# Editing a minibinder against dUTP diphosphatase

The target is a bacterial dUTP diphosphatase.

Target sequence: MERIAIFEKVTENRFLNDGGKNYNNIVLPKRATAGSAGYDFFASSDIEIKAHSDLIVPTGIRAKIDSGWVLCIFPRSGLGFKYGLSLKNTVGVIDADYYFSDNEGHIMIKLTNNSESDIFISQGKAFSQGIFLQFGITENDSATERRSGGFGSTDKG

Starting binder sequence: GRITLRLLDEGQVEIYNPDTGEIETYDASIEEDDDGTRFLDVRIPAPPEEFDEDLLMAYVRAGFDVIRERKEDQVFLIIDLDDVQ

Backbone model:
Amino acid sequence: MERIAIFEKVTENRFLNDGGKNYNNIVLPKRATAGSAGYDFFASSDIEIKAHSDLIVPTGIRAKIDSGWVLCIFPRSGLGFKYGLSLKNTVGVIDADYYFSDNEGHIMIKLTNNSESDIFISQGKAFSQGIFLQFGITENDSATERRSGGFGSTDKG
Amino acid sequence: GRITLRLLDEGQVEIYNPDTGEIETYDASIEEDDDGTRFLDVRIPAPPEEFDEDLLMAYVRAGFDVIRERKEDQVFLIIDLDDVQ
Repeated sequence: MERIAIFEKVTENRFLNDGGKNYNNIVLPKRATAGSAGYDFFASSDIEIKAHSDLIVPTGIRAKIDSGWVLCIFPRSGLGFKYGLSLKNTVGVIDADYYFSDNEGHIMIKLTNNSESDIFISQGKAFSQGIFLQFGITENDSATERRSGGFGSTDKG
Repeated sequence: GRITLRLLDEGQVEIYNPDTGEIETYDASIEEDDDGTRFLDVRIPAPPEEFDEDLLMAYVRAGFDVIRERKEDQVFLIIDLDDVQ
């Protein structure tokens, strides 16, 4: 297994501005066992998702990811039929470049409750998971532009 | 003071509320999800006129996930069985 990413907290200002609460309760994602592929994302505060509603959860987390790898966000396994039938998220794709975006790379997870029930997830519980996947590019890929600006070099083409 | 529970014979639990001193008995089941994790699922009647949001949030603070079924006037308390004891 390769070590290809670093999880970090975003700044407190970023977290609060994105609707986060309880900055000191943020726990970095972690695997349950040495054999697990998924990193659990933990609720920093209680989560309430009413019937027929979406909720965007600010995680307080960002990921610095090596080139050639992507972080994919999935529903948490083991939520049970009640949660598994009620809470779905679109598979989220976190590119390596997202870390450098102007929102600090703040990972936001959308939960969708399609059920007739209101759902409450207790603070500290895992509510989603992420898996790092390696990816390839097409033979004739044209995304060869280099960064311009302060650090590194300014190259064109 | 936290809400606690005690497993009874098959199909029931006692829930102790330290704020009121009350012990209530409710139907419960042990469920298993897709990955083999077992959880306790407790059904509590919750008619709208008697619904107590503060009590619901006390369950959440005690570590339960909660599913409120408004149409059926009930609440489910859900906790991983490994976390019960």

Every structure and binding effect described here is a computational prediction, not a measurement.

## 1. L56F, G63A, F64Y and I78F

Together, L56F, G63A, F64Y and I78F are predicted to weaken binding greatly. In the starting binder, helix residue L56 rests on target F120, and strand residue I78 on target K82 and Y83. In a binder loop, G63 makes a backbone hydrogen bond to target K125, while F64 only grazes the target. All four edits add bulk, so crowding is plausible, but the variant cannot be placed reliably and no single edit can be blamed. The starting binder remains the working design.

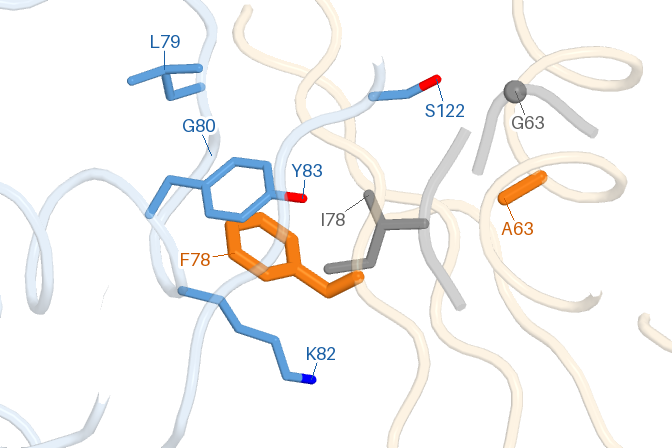
I78F and G63A, overlaid on the earlier design's pose, with old side chains in gray, new ones in orange and target residues, including K82, Y83 and S122, in blue. These views use one predicted model apiece and draw its polar contacts as dashes; the description keeps to bonds found in a majority of the models.

## 2. R68Q

The R68Q substitution sharply reduces predicted affinity for the target. Binder R68 lies in a strand and hydrogen-bonds to target D118, backbone to backbone. Glutamine could make the same bond, so this contact does not explain why the variant has no dependable pose. Losing a positive charge near the acidic D118 may contribute. R68 stays.

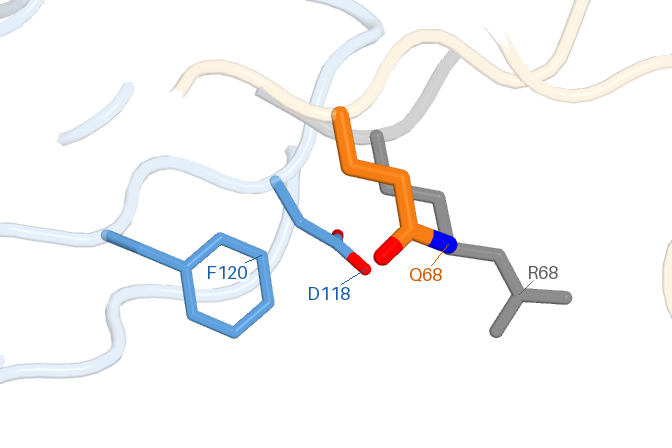
R68Q beside target D118 and F120.

## 3. R68Y and I78Y

The binder bearing R68Y and I78Y is expected to engage the target far less tightly than the working design does. Tyrosines replace the arginine beside target D118 and the isoleucine against target K82 and Y83, and the resulting pose is too uncertain to read. Step 2 suggests that losing the arginine could be enough, so the effect of the ring at binder position 78 is unresolved. Neither edit is kept.

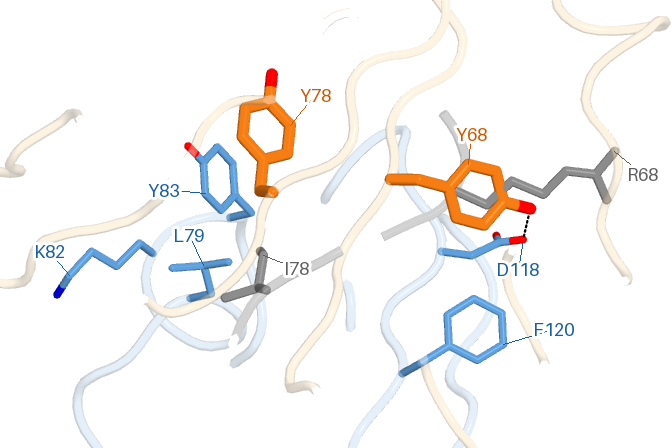
R68Y and I78Y with target K82, Y83, D118 and F120.

## 4. E31W and I67V

E31W with I67V improves predicted binding. Binder E31, in a strand, has no lasting target contact, whereas tryptophan lies against target G78, F81 and K82. A broad ring suits such a surface, since it can cover the backbone exposed at a glycine and the hydrocarbon stem of a lysine. On another binder strand, the shorter V67 keeps I67's contact with target Y83 but gives up K82. The tryptophan looks the likelier source of the gain, though this step cannot separate the two. Both enter the working design.

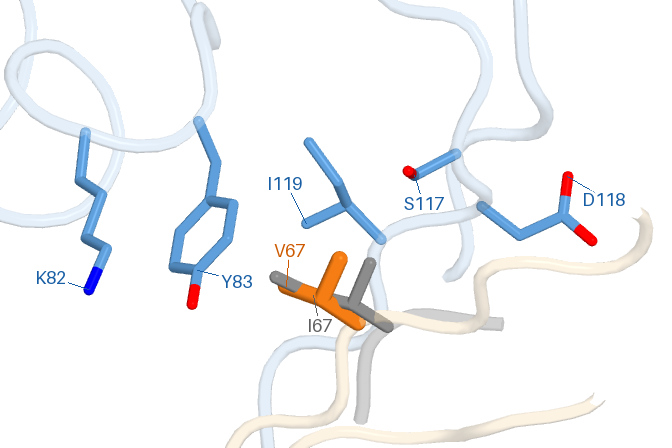
I67V near target K82, Y83 and I119.

## 5. D34S

The D34S substitution reduces computed affinity for the target. Binder loop residue D34 leans on target F81, while serine finds no stable partner. Binder W31 and D33 also lose F81, and binder F39 loses target G78. The aspartate may therefore help seat this whole patch, and it is retained.

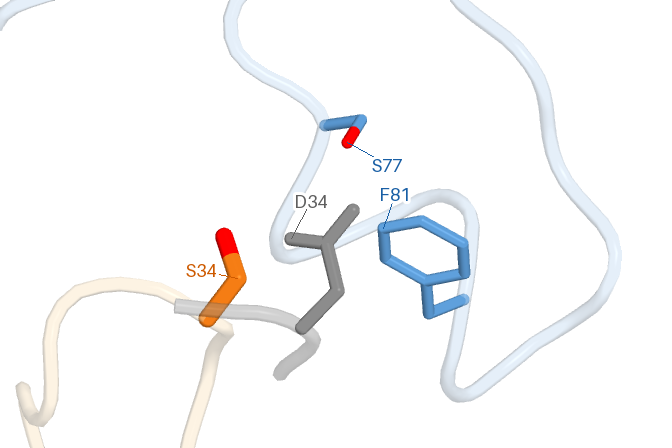
D34S next to target S77 and F81.

## 6. E24L, D35R, E69D and I79A

The binder bearing E24L, D35R, E69D and I79A is predicted to engage the target more tightly than the working design does. Binder loop residue D35 has no steady partner, but the longer arginine reaches target Q129 and forms a hydrogen bond. Among the binder's strand positions, 24 and 79 make no lasting contact before or after, and 69 merely brushes target S117 either way. The gain comes despite binder W31 losing target F81. The new bond is a possible cause, but R35 is not tested alone. All four edits carry forward.

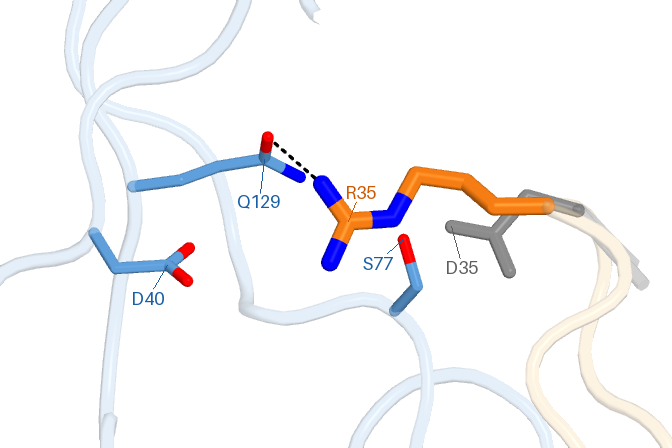
D35R with target D40, S77 and Q129.

## 7. D73G

D73G improves modelled binding. Neither aspartate nor glycine at this binder strand position holds a contact with the target, so direct contacts do not explain the gain. The edit joins the working design, in whose model binder R35 now hydrogen-bonds to target S77.

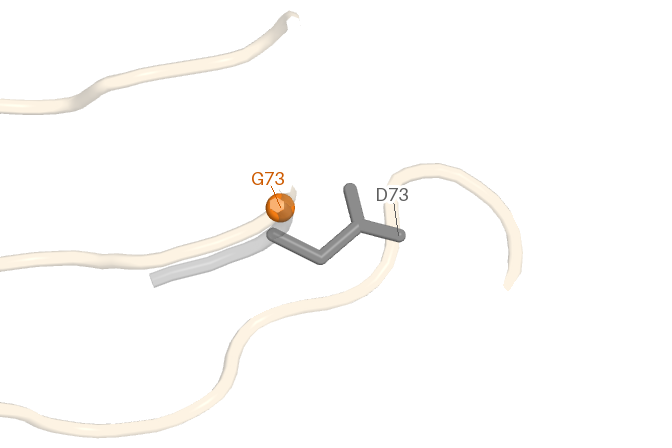
D73G, with no target residue near enough to draw.

## 8. D33H

The D33H substitution greatly reduces predicted affinity. Binder strand residue D33 hydrogen-bonds to the backbone of target G78 and sits against G78 and F81. Histidine still touches both, but its hydrogen bond goes to target S77, which it also presses against. Nearby, binder D34, R35 and F39 lose their packing against target F81, S77 and G78, respectively. A compact carboxylate is a good partner for a backbone amide, and the larger ring probably unsettles its neighbours. D33 stays.

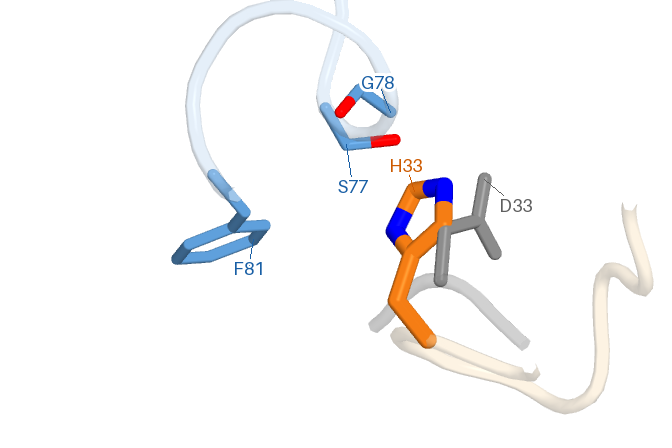
D33H among target S77, G78 and F81.

## 9. V60A and F76S

With V60A and F76S, the binder is expected to hold the target much less tightly than the working design does. Binder helix residue V60 nestles against target D46, F120 and S122; alanine keeps only the backbone hydrogen bond to S122. At binder strand position 76, serine turns a glancing contact with target Y83 into a hydrogen bond. Meanwhile, binder D41 loses its salt bridge to target K82, and binder D65 loses its packing against target I121 and its bond to S122. Lost packing plausibly outweighs the new bond, although either edit could contribute. Both are dropped.

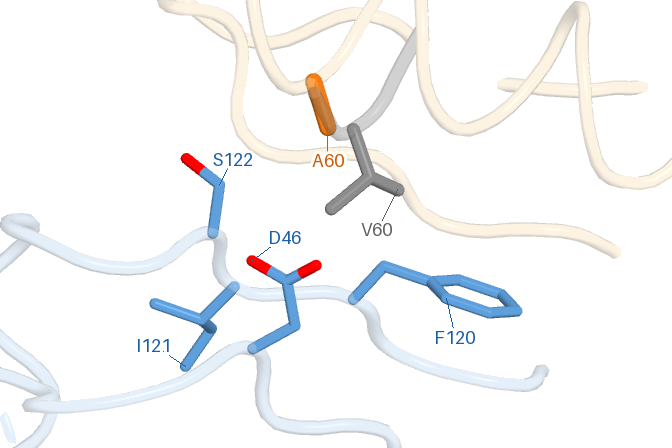
V60A facing target D46, F120, I121 and S122.

## 10. M57E

M57E weakens predicted binding. From the binder helix, M57 lies against target F120, while glutamate makes no lasting contact. A flexible, nonpolar methionine can mould itself to an aromatic ring, whereas a carboxylate prefers water, which probably accounts for the loss. The working design keeps M57.

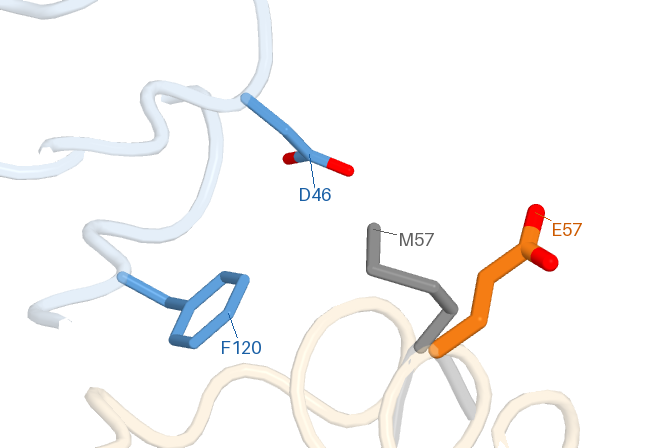
M57E near target D46 and F120.

## 11. D34L

The D34L substitution strongly reduces modelled affinity. In the working design, binder D34 hydrogen-bonds to target S77 and touches F81; leucine only skims S77. Binder D33 loses its bond to target G78 and its contact with F81, and binder F39 also leaves G78. A new salt bridge from binder R68 to target D118 does not compensate. Since both serine and leucine fare worse, this loop seems to need aspartate's particular shape and charge. D34 remains.

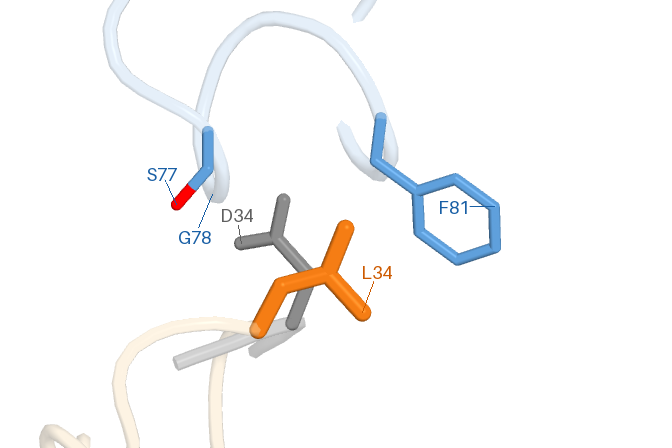
D34L beside target S77, G78 and F81.

## 12. W31M, R70E, F76V and I78V

The binder bearing W31M, R70E, F76V and I78V is predicted to engage the target far less tightly than the working design does. Binder M31 keeps target K82 but no longer covers G78. Reversing the charge at binder loop position 70 removes a salt bridge to target D118. Binder V78 only grazes target Y83 and K125, where isoleucine rests firmly on Y83, and binder position 76 stays marginal.

Elsewhere, binder D33 loses target G78 and binder R35 loses its packing against target S77, although binder D41 gains packing against target Y83 and binder D80 pairs with target R76. The cost cannot be assigned to one edit, and none is kept.

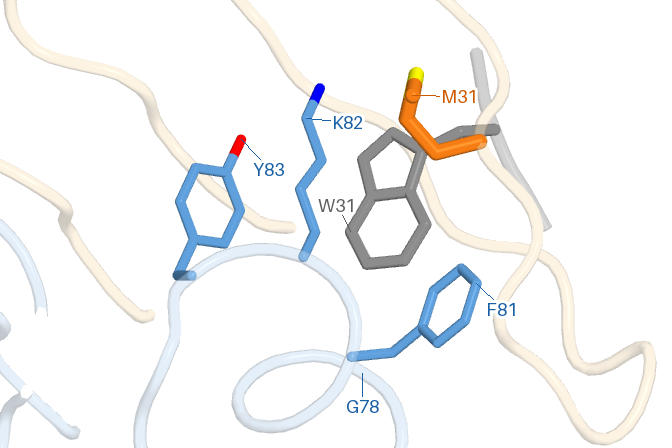
W31M with target G78, F81, K82 and Y83.

## 13. D41E and L56G

D41E with L56G severely weakens computed binding. Binder strand residue D41 forms a salt bridge with target K82 and a hydrogen bond with Y83, while binder L56 covers target F120. The variant has no trustworthy pose to compare. Glutamate may be too long for those polar contacts, and glycine both removes a nonpolar side chain and tends to destabilize helices. Either could be responsible, and both are discarded.

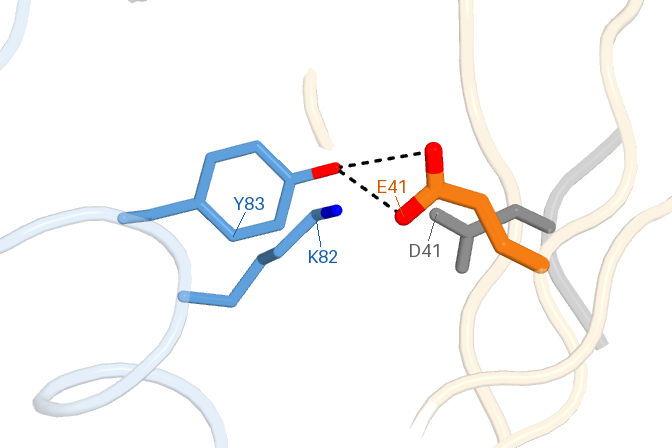
D41E next to target K82 and Y83.

## 14. W31E

The W31E substitution greatly reduces expected affinity for the target. Restoring the binder's original glutamate trades packing against target G78 and K82 for a salt bridge to K82. Binder D33 also loses its bond to target G78 and its contact with F81, and binder F39 loses G78. This single edit supports the reading of step 4: covering this surface appears to be worth more than pairing with the lysine's charge. W31 stays.

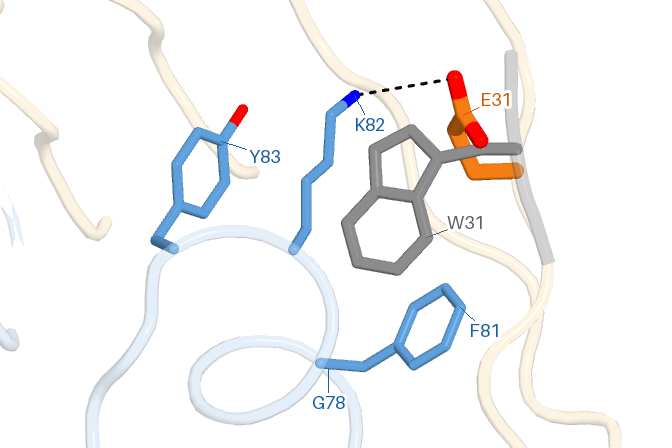
W31E near target G78, F81, K82 and Y83.

## 15. R35D, D65E, D69E and V84S

Carrying R35D, D65E, D69E and V84S, the binder is modelled as engaging the target much less tightly than the working design does. Binder D35 still hydrogen-bonds to target S77 but lacks arginine's packing there. At binder strand position 65, glutamate keeps the salt bridge to target R76 and the contact with L79, yet loses I121 and the bond to the S122 backbone. Binder V60 also loses its bond to S122, while binder D80 gains a salt bridge to target R76. Binder position 69 still only brushes target S117, and 84 has no steady contact. Extra length at binder position 65 may spoil a close fit, but that edit is not isolated. None carries forward.

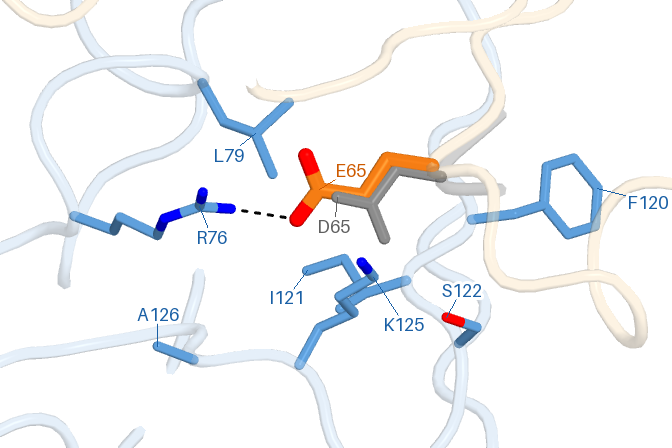
D65E among target R76, L79, I121 and S122.

## The final design and what the target wants

The best design is the one reached in step 7, carrying E24L, E31W, D35R, I67V, E69D, D73G and I79A. It is predicted to bind far better than the starting binder, with a confidently modelled interface.

Final binder sequence: GRITLRLLDEGQVEIYNPDTGEILTYDASIWEDDRGTRFLDVRIPAPPEEFDEDLLMAYVRAGFDVVRDRKEGQVFLIADLDDVQ

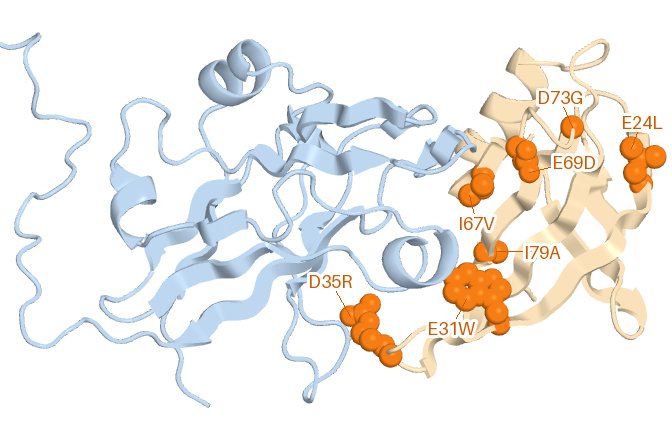
The whole final complex, with the target in pale blue, the binder in pale orange and side chains that differ from the start as orange spheres.

Along target S77 to Y83, the predictions favor a broad aromatic side chain at binder position 31 and aspartates at 33 and 34 that hydrogen-bond to the target loop. Single edits support all three choices. Binder R35 and F39 add packing there, binder D41 pairs with target K82, and binder V67 and I78 offer nonpolar surfaces to target Y83.

Around target F120, the predictions favor nonpolar helix residues at binder positions 56, 57 and 60, with the most direct evidence for M57. Binder V66 and R68 pair through their backbones with target F120 and D118. The favored charges in this part of the binder are arginines at 68 and 70, near target D118, and a short aspartate at 65, facing target R76, though positions 65 and 70 are tested only in combination.

The predictions disfavor shrinking the nonpolar contacts or making them charged, replacing the aspartates at binder positions 33 and 34, and removing positive charge near target D118. They also warn against counting a new hydrogen bond or salt bridge as progress when neighbouring contacts are lost along with it.